Nanobody design review: a helix-turn-helix transcriptional regulator from Alteromonas

Target sequence: MQSLSHPPHPGQYFQDKYLFKGKATLTELASAMSISTTLALEFSHGLLDVDYPKAVALGRYTKTSPTFWLALQREYDEHIADFIKQVESFRPEEVVQLHNVA

Starting nanobody, numbered sequentially along the chain: QVQLVESGGALVQPGGSLRLSCAASGFTSRIYYVRWYRQAPGKEREWVAGMDAFGISTSYEDSVKGRFTISRDDARNTVYLQMNSLKPEDTAVYYCNVDSDRDYWGQGTQVTVSS

A model of the two together, with the target as the first chain:
Amino acid sequence: MQSLSHPPHPGQYFQDKYLFKGKATLTELASAMSISTTLALEFSHGLLDVDYPKAVALGRYTKTSPTFWLALQREYDEHIADFIKQVESFRPEEVVQLHNVA
Amino acid sequence: QVQLVESGGALVQPGGSLRLSCAASGFTSRIYYVRWYRQAPGKEREWVAGMDAFGISTSYEDSVKGRFTISRDDARNTVYLQMNSLKPEDTAVYYCNVDSDRDYWGQGTQVTVSS
Repeated sequence: MQSLSHPPHPGQYFQDKYLFKGKATLTELASAMSISTTLALEFSHGLLDVDYPKAVALGRYTKTSPTFWLALQREYDEHIADFIKQVESFRPEEVVQLHNVA
Repeated sequence: QVQLVESGGALVQPGGSLRLSCAASGFTSRIYYVRWYRQAPGKEREWVAGMDAFGISTSYEDSVKGRFTISRDDARNTVYLQMNSLKPEDTAVYYCNVDSDRDYWGQGTQVTVSS
């Protein structure tokens, strides 16, 4: 059990592989996806999800298949769903008791 | 006008440390990404490190990972590159690069690592 990483959002993947390394600019991404630079920035930070049209646009721009981007989105969504279930099972009274000494 | 001014380049001994600064001014559009590149004599310019506009996510070229740290100071509108455990192979002109409404480049600062 050594992995503490989780699957990246497709936008975070694009950020790491393209935007950080200067292989793309944010304006180029926005143009390729036919969205505003504000939405492109949100995408690159995992705040705009990939649907089928976005996956096609990313695939054309990066010379990858649309299914690659859809799979990244699905894996991210599954990770988030699992995380939410873990948080909802948390029992806050145990944590609060550590602070209620006074 | 948009200006990027790098500073902090110096001659330093192997194993030494150095902090580079990139002062940004004149931007009227949002800054999306900041990056550091370097170019050694007779070589192509290579990417070293990158950071998002929020200062939350960073990425590094493998040969500098663990030794270099990119950071920012929003109050001073300045980006830094902290370089530790410097090696002769790190000798290069270091360039600041900013992704905003377009790509912007500074003029560079010389780092020399020599005994």

Structures and outcomes here are computed rather than measured, with each effect judged from a model's rating of the predicted interface.

The first candidate carries Tyr33Phe/Ser100Thr. In CDR1, Tyr33 hydrogen-bonds to the target's Gln15 and Ser44 and packs against its Gln15, Leu19 and Phe20, while Ser100 in CDR3 grazes target Thr27. Predicted affinity decreases relative to the starting design, which remains the current lead. Phe33 keeps the packing and reaches target Leu26, but both hydrogen bonds go, and binder Asp52 stops packing against target Phe20. Thr100 stays marginal, so the missing hydroxyl is the likelier cause.

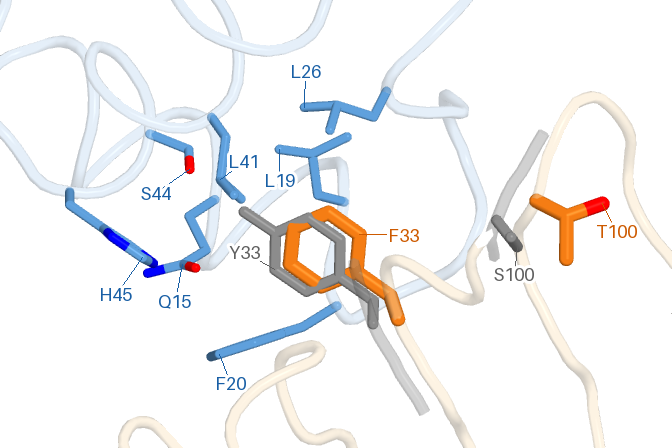
Tyr33Phe/Ser100Thr near Gln15, Leu19, Phe20 and Ser44, with old side chains in gray, new ones in orange and target residues in blue. In every panel, a dashed line is a polar contact in that particular model; only those that persist from model to model count as bonds in the text.

Asp99Ile replaces a CDR3 residue that rests on target Thr25 and hydrogen-bonds to the backbone of target Leu26. Predicted affinity decreases sharply, and the model finds no reliable placement for the nanobody. An isoleucine side chain cannot accept a hydrogen bond, so it probably leaves that backbone without a partner.

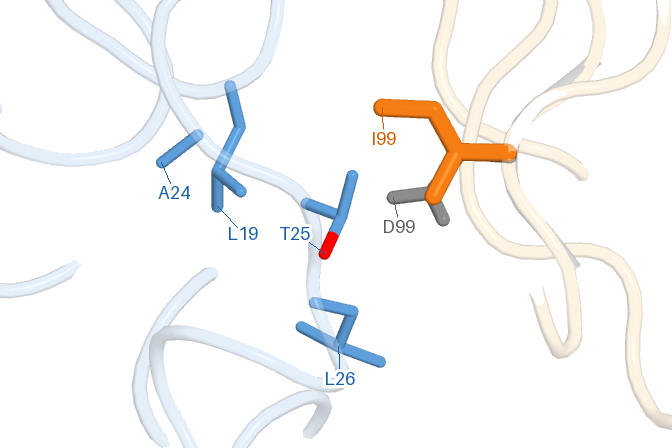
Asp99Ile, laid onto the earlier design's pose, with target Thr25 and Leu26.

Gly50Val/Phe54Leu alters CDR2, where Gly50 brushes target Phe20 and Phe54 lies against target His45. This candidate is expected to be a weaker binder, and its pose is uncertain. Valine may crowd a space that glycine leaves open, but the two mutations cannot be separated.

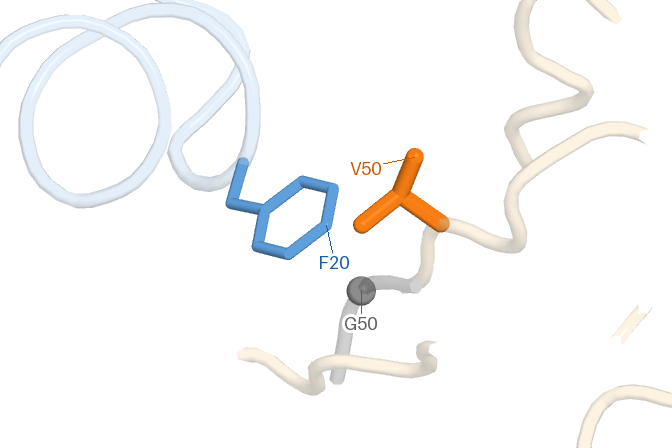
Gly50Val beside target Phe20.

Next comes Tyr33Phe alone, removing the hydroxyl that bonds to the target's Gln15 and Ser44. Predicted affinity decreases. As before, the ring packs against the target's Gln15, Leu19, Phe20 and Leu26, and binder Asp52 loses its packing on Phe20. The mutation is thus costly without Ser100Thr, and extra nonpolar contact apparently does not repay the lost hydrogen bonds.

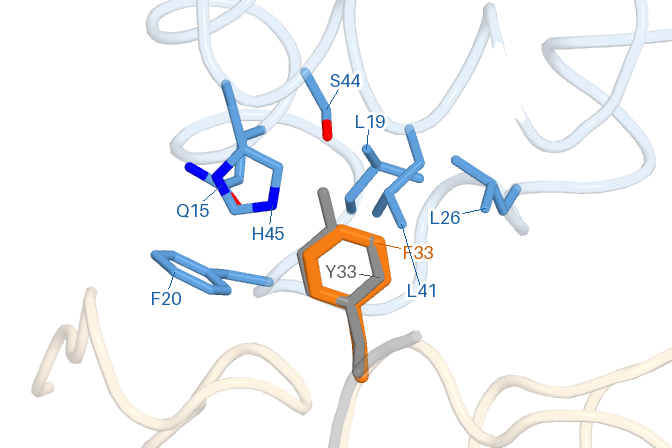
Tyr33Phe among target Gln15, Leu19, Phe20, Leu26 and Ser44.

Tyr32Arg/Asp52Asn changes both CDR1 and CDR2. Tyr32 covers the target's Leu26 and Leu41 and hydrogen-bonds to its Thr37, while Asp52 packs against target Phe20 and His45 and hydrogen-bonds to the latter. The result is expected to be a much weaker binder, with no dependable pose. A charge beside two leucines could be responsible, as could the loss of a carboxylate beside the histidine.

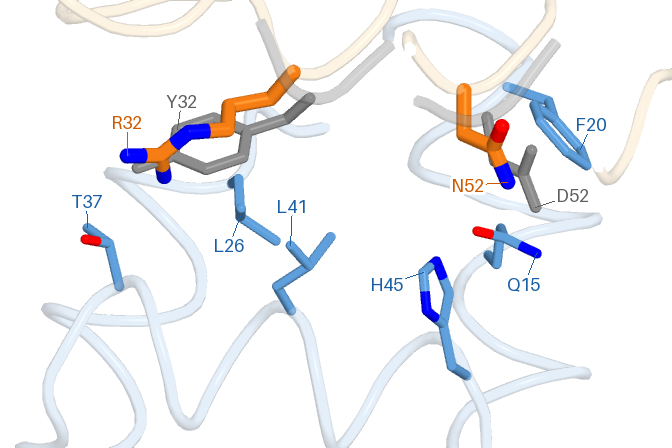
Tyr32Arg/Asp52Asn with target Phe20, Leu26, Thr37, Leu41 and His45.

Arg35Phe replaces a CDR1 side chain that hydrogen-bonds to the backbone of target Leu19 and Ala24 and lies against target Gly22. A large decrease in predicted affinity follows, and the complex can no longer be modelled with confidence. Arginine can donate hydrogen bonds to several backbone carbonyls at once, which probably suits this stretch where a target helix gives way to a loop. Phenylalanine offers no such donors.

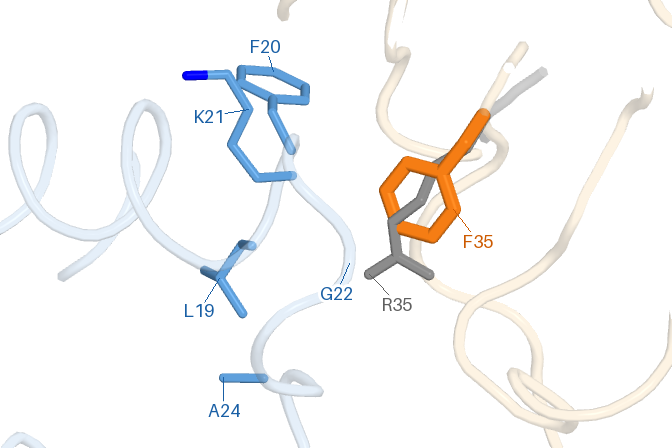
Arg35Phe near target Leu19, Gly22 and Ala24.

In Phe54Ile/Asp99Lys, the outgoing residues are the ring against target His45 and the carboxylate at target Thr25 and Leu26. Predicted affinity decreases steeply, leaving no trustworthy pose. Lysine reverses the charge and cannot accept the backbone hydrogen bond. That fits the earlier loss with Ile99, although Ile54 may contribute.

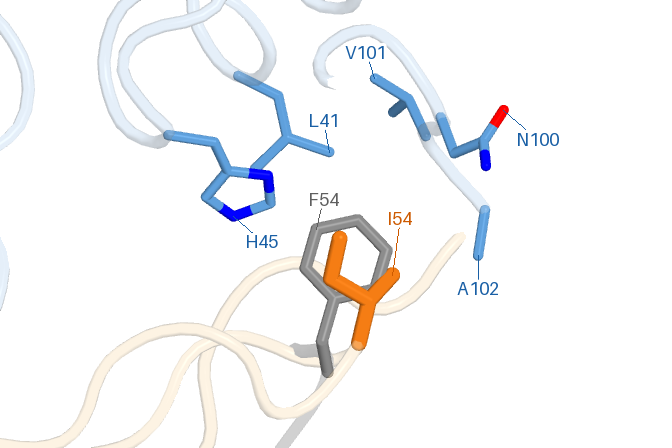
Phe54Ile with target Leu41 and His45.

Arg35Ser/Thr58Ile shortens the side chain that bonds to the backbone of target Leu19 and Ala24, and changes a CDR2 threonine that only skims target Phe20. The candidate is expected to be a far weaker binder, and its placement is unresolved. Serine is polar but probably too short to span arginine's partners, though the effect of Ile58 is not isolated.

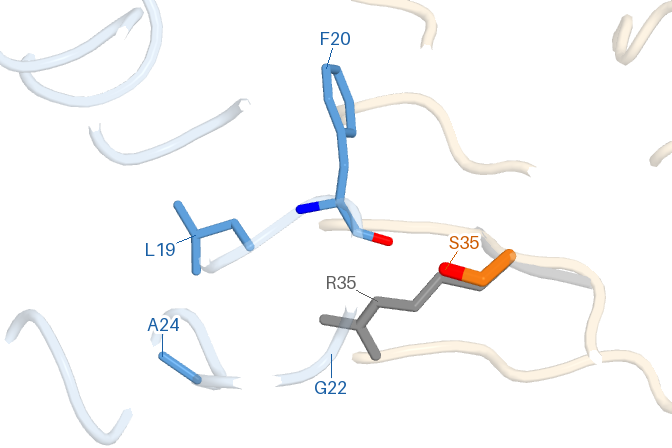
Arg35Ser, laid onto the earlier design's pose, with target Leu19, Gly22 and Ala24.

Tyr32Val/Asp101Thr removes the tyrosine that meets the target's Leu26, Thr37 and Leu41, along with a CDR3 aspartate at the fringe of target Thr27. Predicted affinity decreases, and no convincing pose emerges. Valine is nonpolar but may lack the reach to cover the leucines, and it has no hydroxyl for Thr37. Thr101 could also play a part.

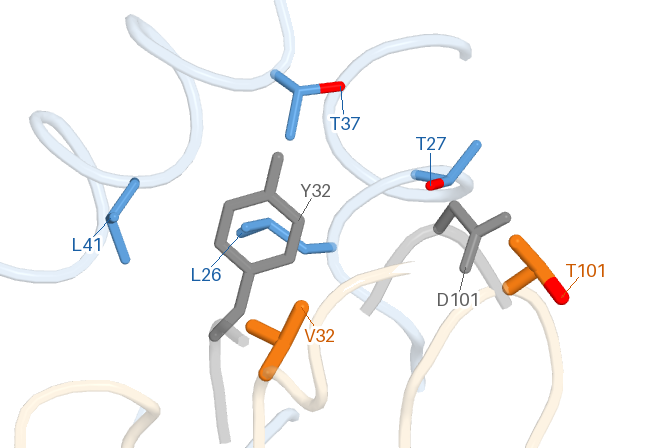
Tyr32Val/Asp101Thr near target Leu26, Thr27, Thr37 and Leu41.

Asp103Pro changes a CDR3 residue that makes only glancing contact with target Thr25. Predicted affinity increases, and this candidate becomes the current lead. Pro103 packs against Thr25, although binder Asp52 loses its packing on target Phe20. The ring plausibly gives the threonine a better nonpolar surface, and it may also steady the loop that carries binder Asp99.

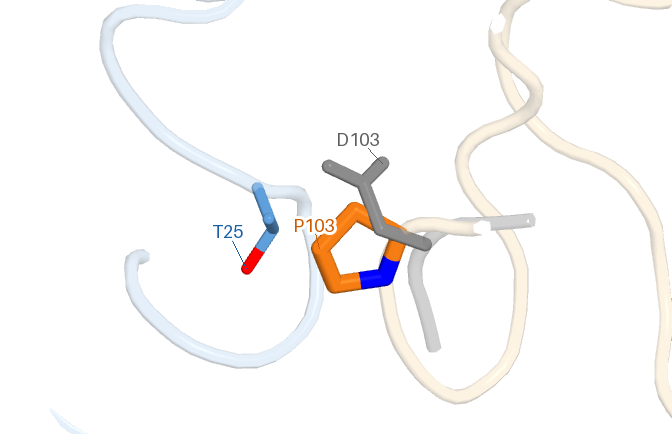
Asp103Pro beside target Thr25.

Ser57Asn/Thr58Ser, added to that design, changes CDR2 where Ser57 packs against target Phe20 and Thr58 just reaches it. The candidate is expected to be a stronger binder and takes over as the current lead. Asn57 only grazes target Gln15 and Phe20, and Ser58 remains peripheral. Elsewhere, binder Tyr32 gains packing on target Thr37, and binder Asp52 on target Phe20 and His45. The benefit may therefore be indirect, and neither mutation can be credited alone.

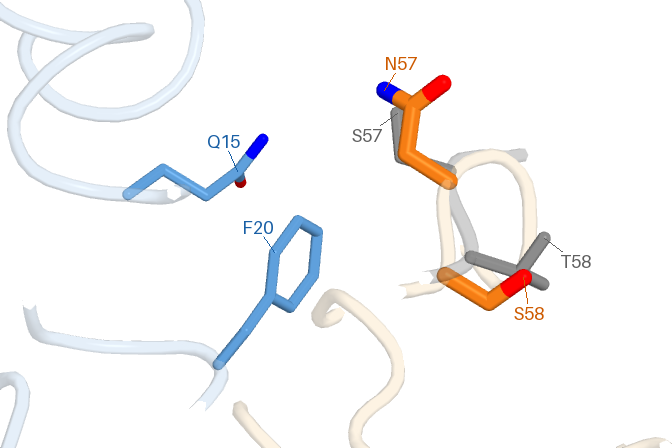
Ser57Asn/Thr58Ser near target Gln15 and Phe20.

Ala53Pro/Phe54Pro also lies in CDR2. In the current lead, Ala53 rests on target Leu41, and Phe54 on both Leu41 and His45. Predicted affinity increases, so the pair is carried forward in the current lead. Pro53 keeps the Leu41 contact, but Pro54 has no consistent partner. Binder Tyr32, Asp52 and Asp99 also lose packing on target Thr37, His45 and Leu26, respectively. The contacts do not explain the gain, though adjacent prolines might hold the loop in a favorable shape.

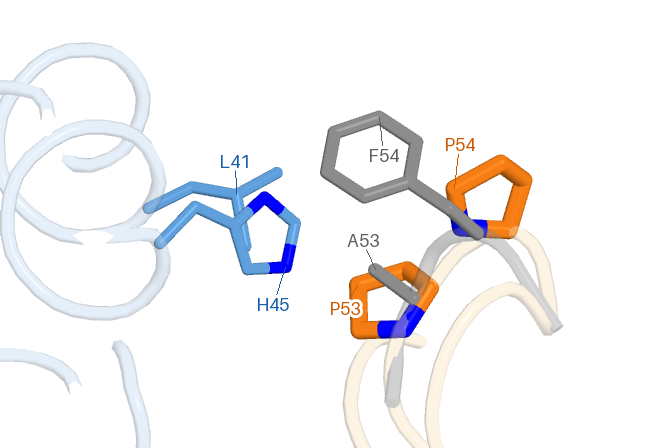
Ala53Pro/Phe54Pro with target Leu41 and His45.

Asn57Asp puts a charge on a residue that lightly touches the target's Gln15, Phe20 and His45. Predicted affinity is essentially unchanged, and the current lead keeps Asn57. Asp57 packs against Phe20 to no evident benefit, suggesting that this edge position accepts a small polar side chain with or without a charge.

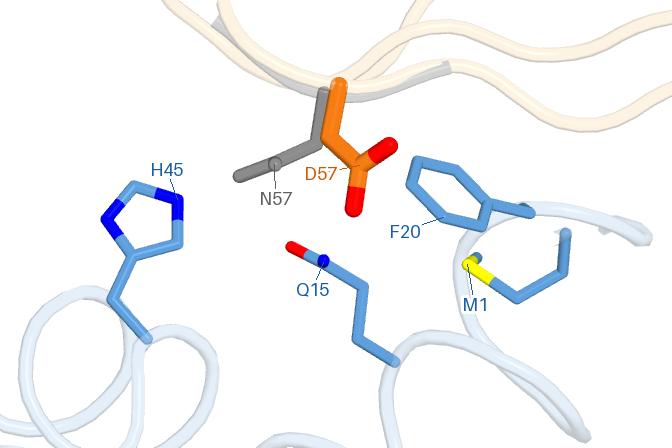
Asn57Asp near target Gln15, Phe20 and His45.

Tyr33Arg/Ser58Thr restores the original threonine at the margin of target Phe20 and replaces the tyrosine that meets the target's Gln15, Leu19, Phe20 and Ser44. Predicted affinity decreases greatly, and the model cannot settle on a pose. Since earlier designs dock with Thr58, suspicion falls on Arg33.

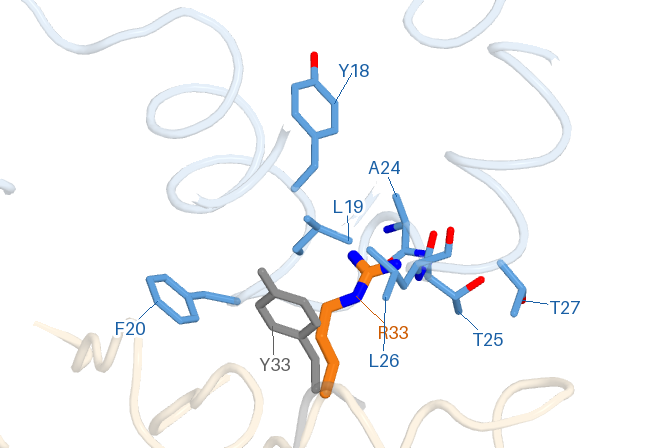
Tyr33Arg, laid onto the earlier design's pose, near target Leu19, Phe20 and Leu26.

Tyr33Arg is then tried alone, giving up the same ring packing and the hydrogen bonds to target Gln15 and Ser44. It too is expected to be a much weaker binder, with no reliable pose, so the arginine is enough to cause a large loss. Although it can donate hydrogen bonds, its flexible, charged side chain is probably a poor match for target Leu19 and Phe20.

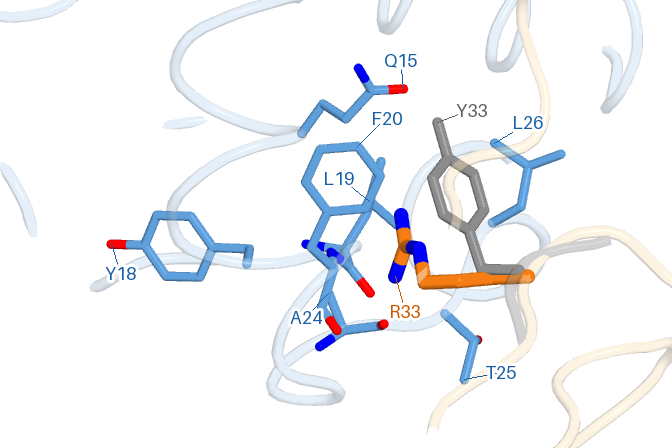
Tyr33Arg alone, laid onto the earlier design's pose, with target Gln15, Leu19 and Phe20.

Tyr33Val/Asp99Lys replaces both that tyrosine, set against target Leu19 and Phe20, and the aspartate bonded to the backbone of target Leu26. The decrease in predicted affinity is large, and the docking is uncertain. Valine lacks the ring and hydroxyl, while lysine lacks the acceptor. Either could account for the loss.

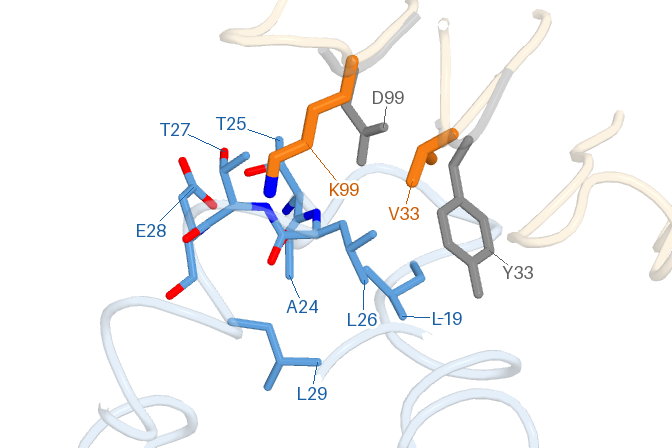
Tyr33Val/Asp99Lys, laid onto the earlier design's pose, with target Leu19, Thr25 and Leu26.

Asp52Glu lengthens the side chain that packs against target Phe20 and hydrogen-bonds to target His45. This candidate is expected to be a weaker binder than the current lead. Glu52 keeps the His45 bond, packs against that residue and adds a bond to target Gln15, but leaves Phe20. Binder Pro53 loses contact with target Leu41, while binder Tyr32 gains it. The extra methylene seems to shift CDR2 at a cost that the new hydrogen bond does not cover.

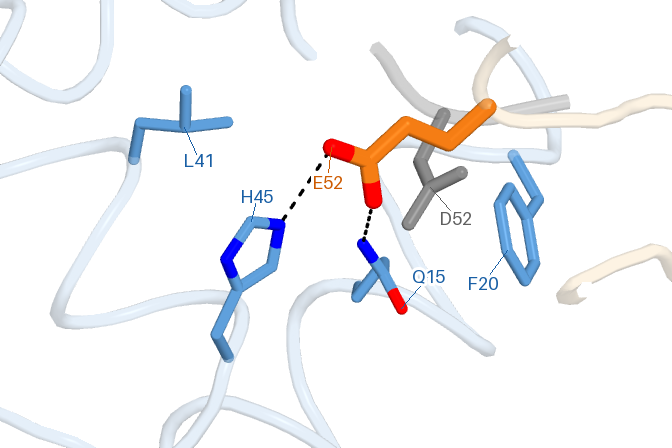
Asp52Glu with target Gln15, Phe20, Leu41 and His45.

Asn57Asp/Asp99Glu pairs a change at the fringe of target Gln15, Phe20 and His45 with a longer acid in place of the one at target Thr25 and Leu26. Predicted affinity stays about level, so the current lead stands. Asp57 makes only light contact, while Glu99 preserves the backbone hydrogen bond and packs against both Thr25 and Leu26. As Asn57Asp alone is also neutral, position 99 appears to tolerate extra length if the carboxylate remains.

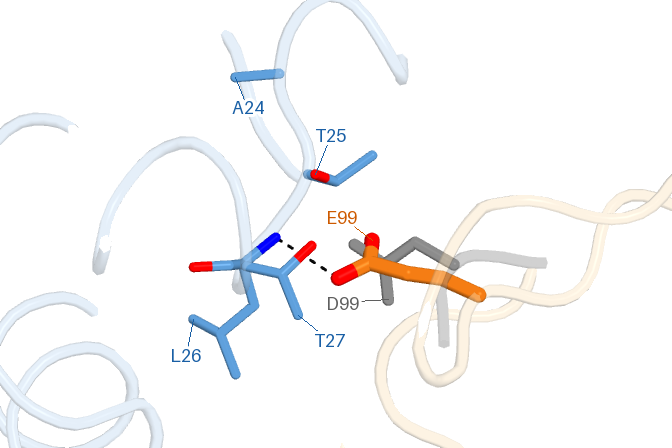
Asp99Glu near target Ala24, Thr25, Leu26 and Thr27.

Asn57Phe/Asp99Thr again replaces the asparagine that skims target Gln15, Phe20 and His45 and the aspartate bonded to target Leu26. Predicted affinity decreases sharply. Phe57 packs against His45 and binder Pro54 reaches target Leu41, but Thr99 keeps only the packing on target Thr25. Binder Arg35 also loses its bond to the backbone of target Ala24, and binder Pro103 leaves Thr25. A loosened hold on this target loop is the likely cause, though the bulk of Phe57 may share the blame.

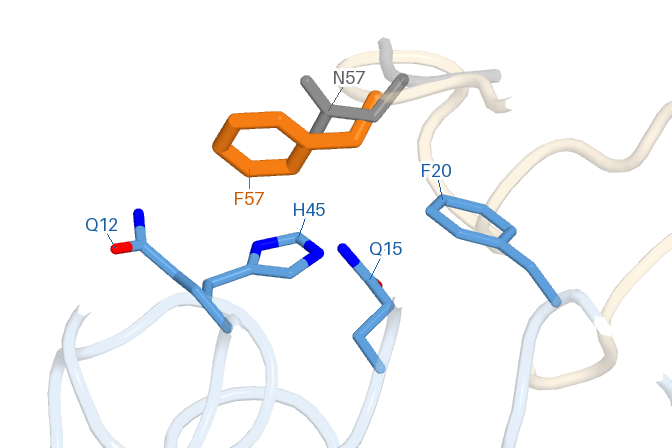
Asn57Phe with target Gln15, Phe20 and His45.

The best design overall carries Ala53Pro/Phe54Pro/Ser57Asn/Thr58Ser/Asp103Pro. It is expected to be a much stronger binder than the starting nanobody, and its interface is modelled with confidence.

Final sequence: QVQLVESGGALVQPGGSLRLSCAASGFTSRIYYVRWYRQAPGKEREWVAGMDPPGINSSYEDSVKGRFTISRDDARNTVYLQMNSLKPEDTAVYYCNVDSDRPYWGQGTQVTVSS

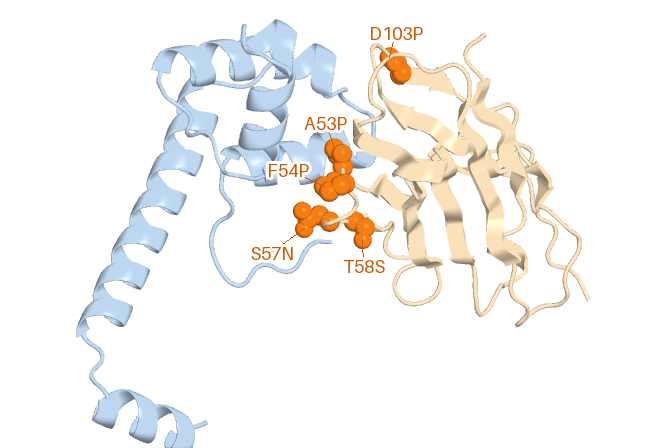
The whole final complex, with the target in pale blue, the binder in pale orange and the side chains that differ from the start as orange spheres.

Against this target, the predictions favor keeping a core of binder side chains that pair close packing with hydrogen bonds. Position 33 wants tyrosine, with its ring against target Leu19 and Phe20 and its hydroxyl at target Gln15 and Ser44. Position 35 wants a long donor, with arginine reaching the backbone of target Leu19, Phe20 and Ala24. Position 99 wants a carboxylate, aspartate or glutamate, for the backbone of target Leu26, whereas position 52 prefers the shorter aspartate between target Phe20 and His45. Binder Tyr32 on target Leu26 also seems worth keeping, though it is only changed in pairs. Binder Trp47 and Ser59 against target Phe20, and Tyr37 at the backbone of target Lys21, add support but are untested.

The predicted gains lie around that core, with binder Pro103 against target Thr25, the Pro53/Pro54 pair near target Leu41, and the small polar Asn57/Ser58 pair near target Phe20. The predictions argue against removing the hydroxyl or adding a positive charge at position 33, putting a short or nonpolar side chain at 35, lengthening 52, or losing the acid at 99. Above all, they disfavor trading the core's hydrogen bonds for extra nonpolar contact.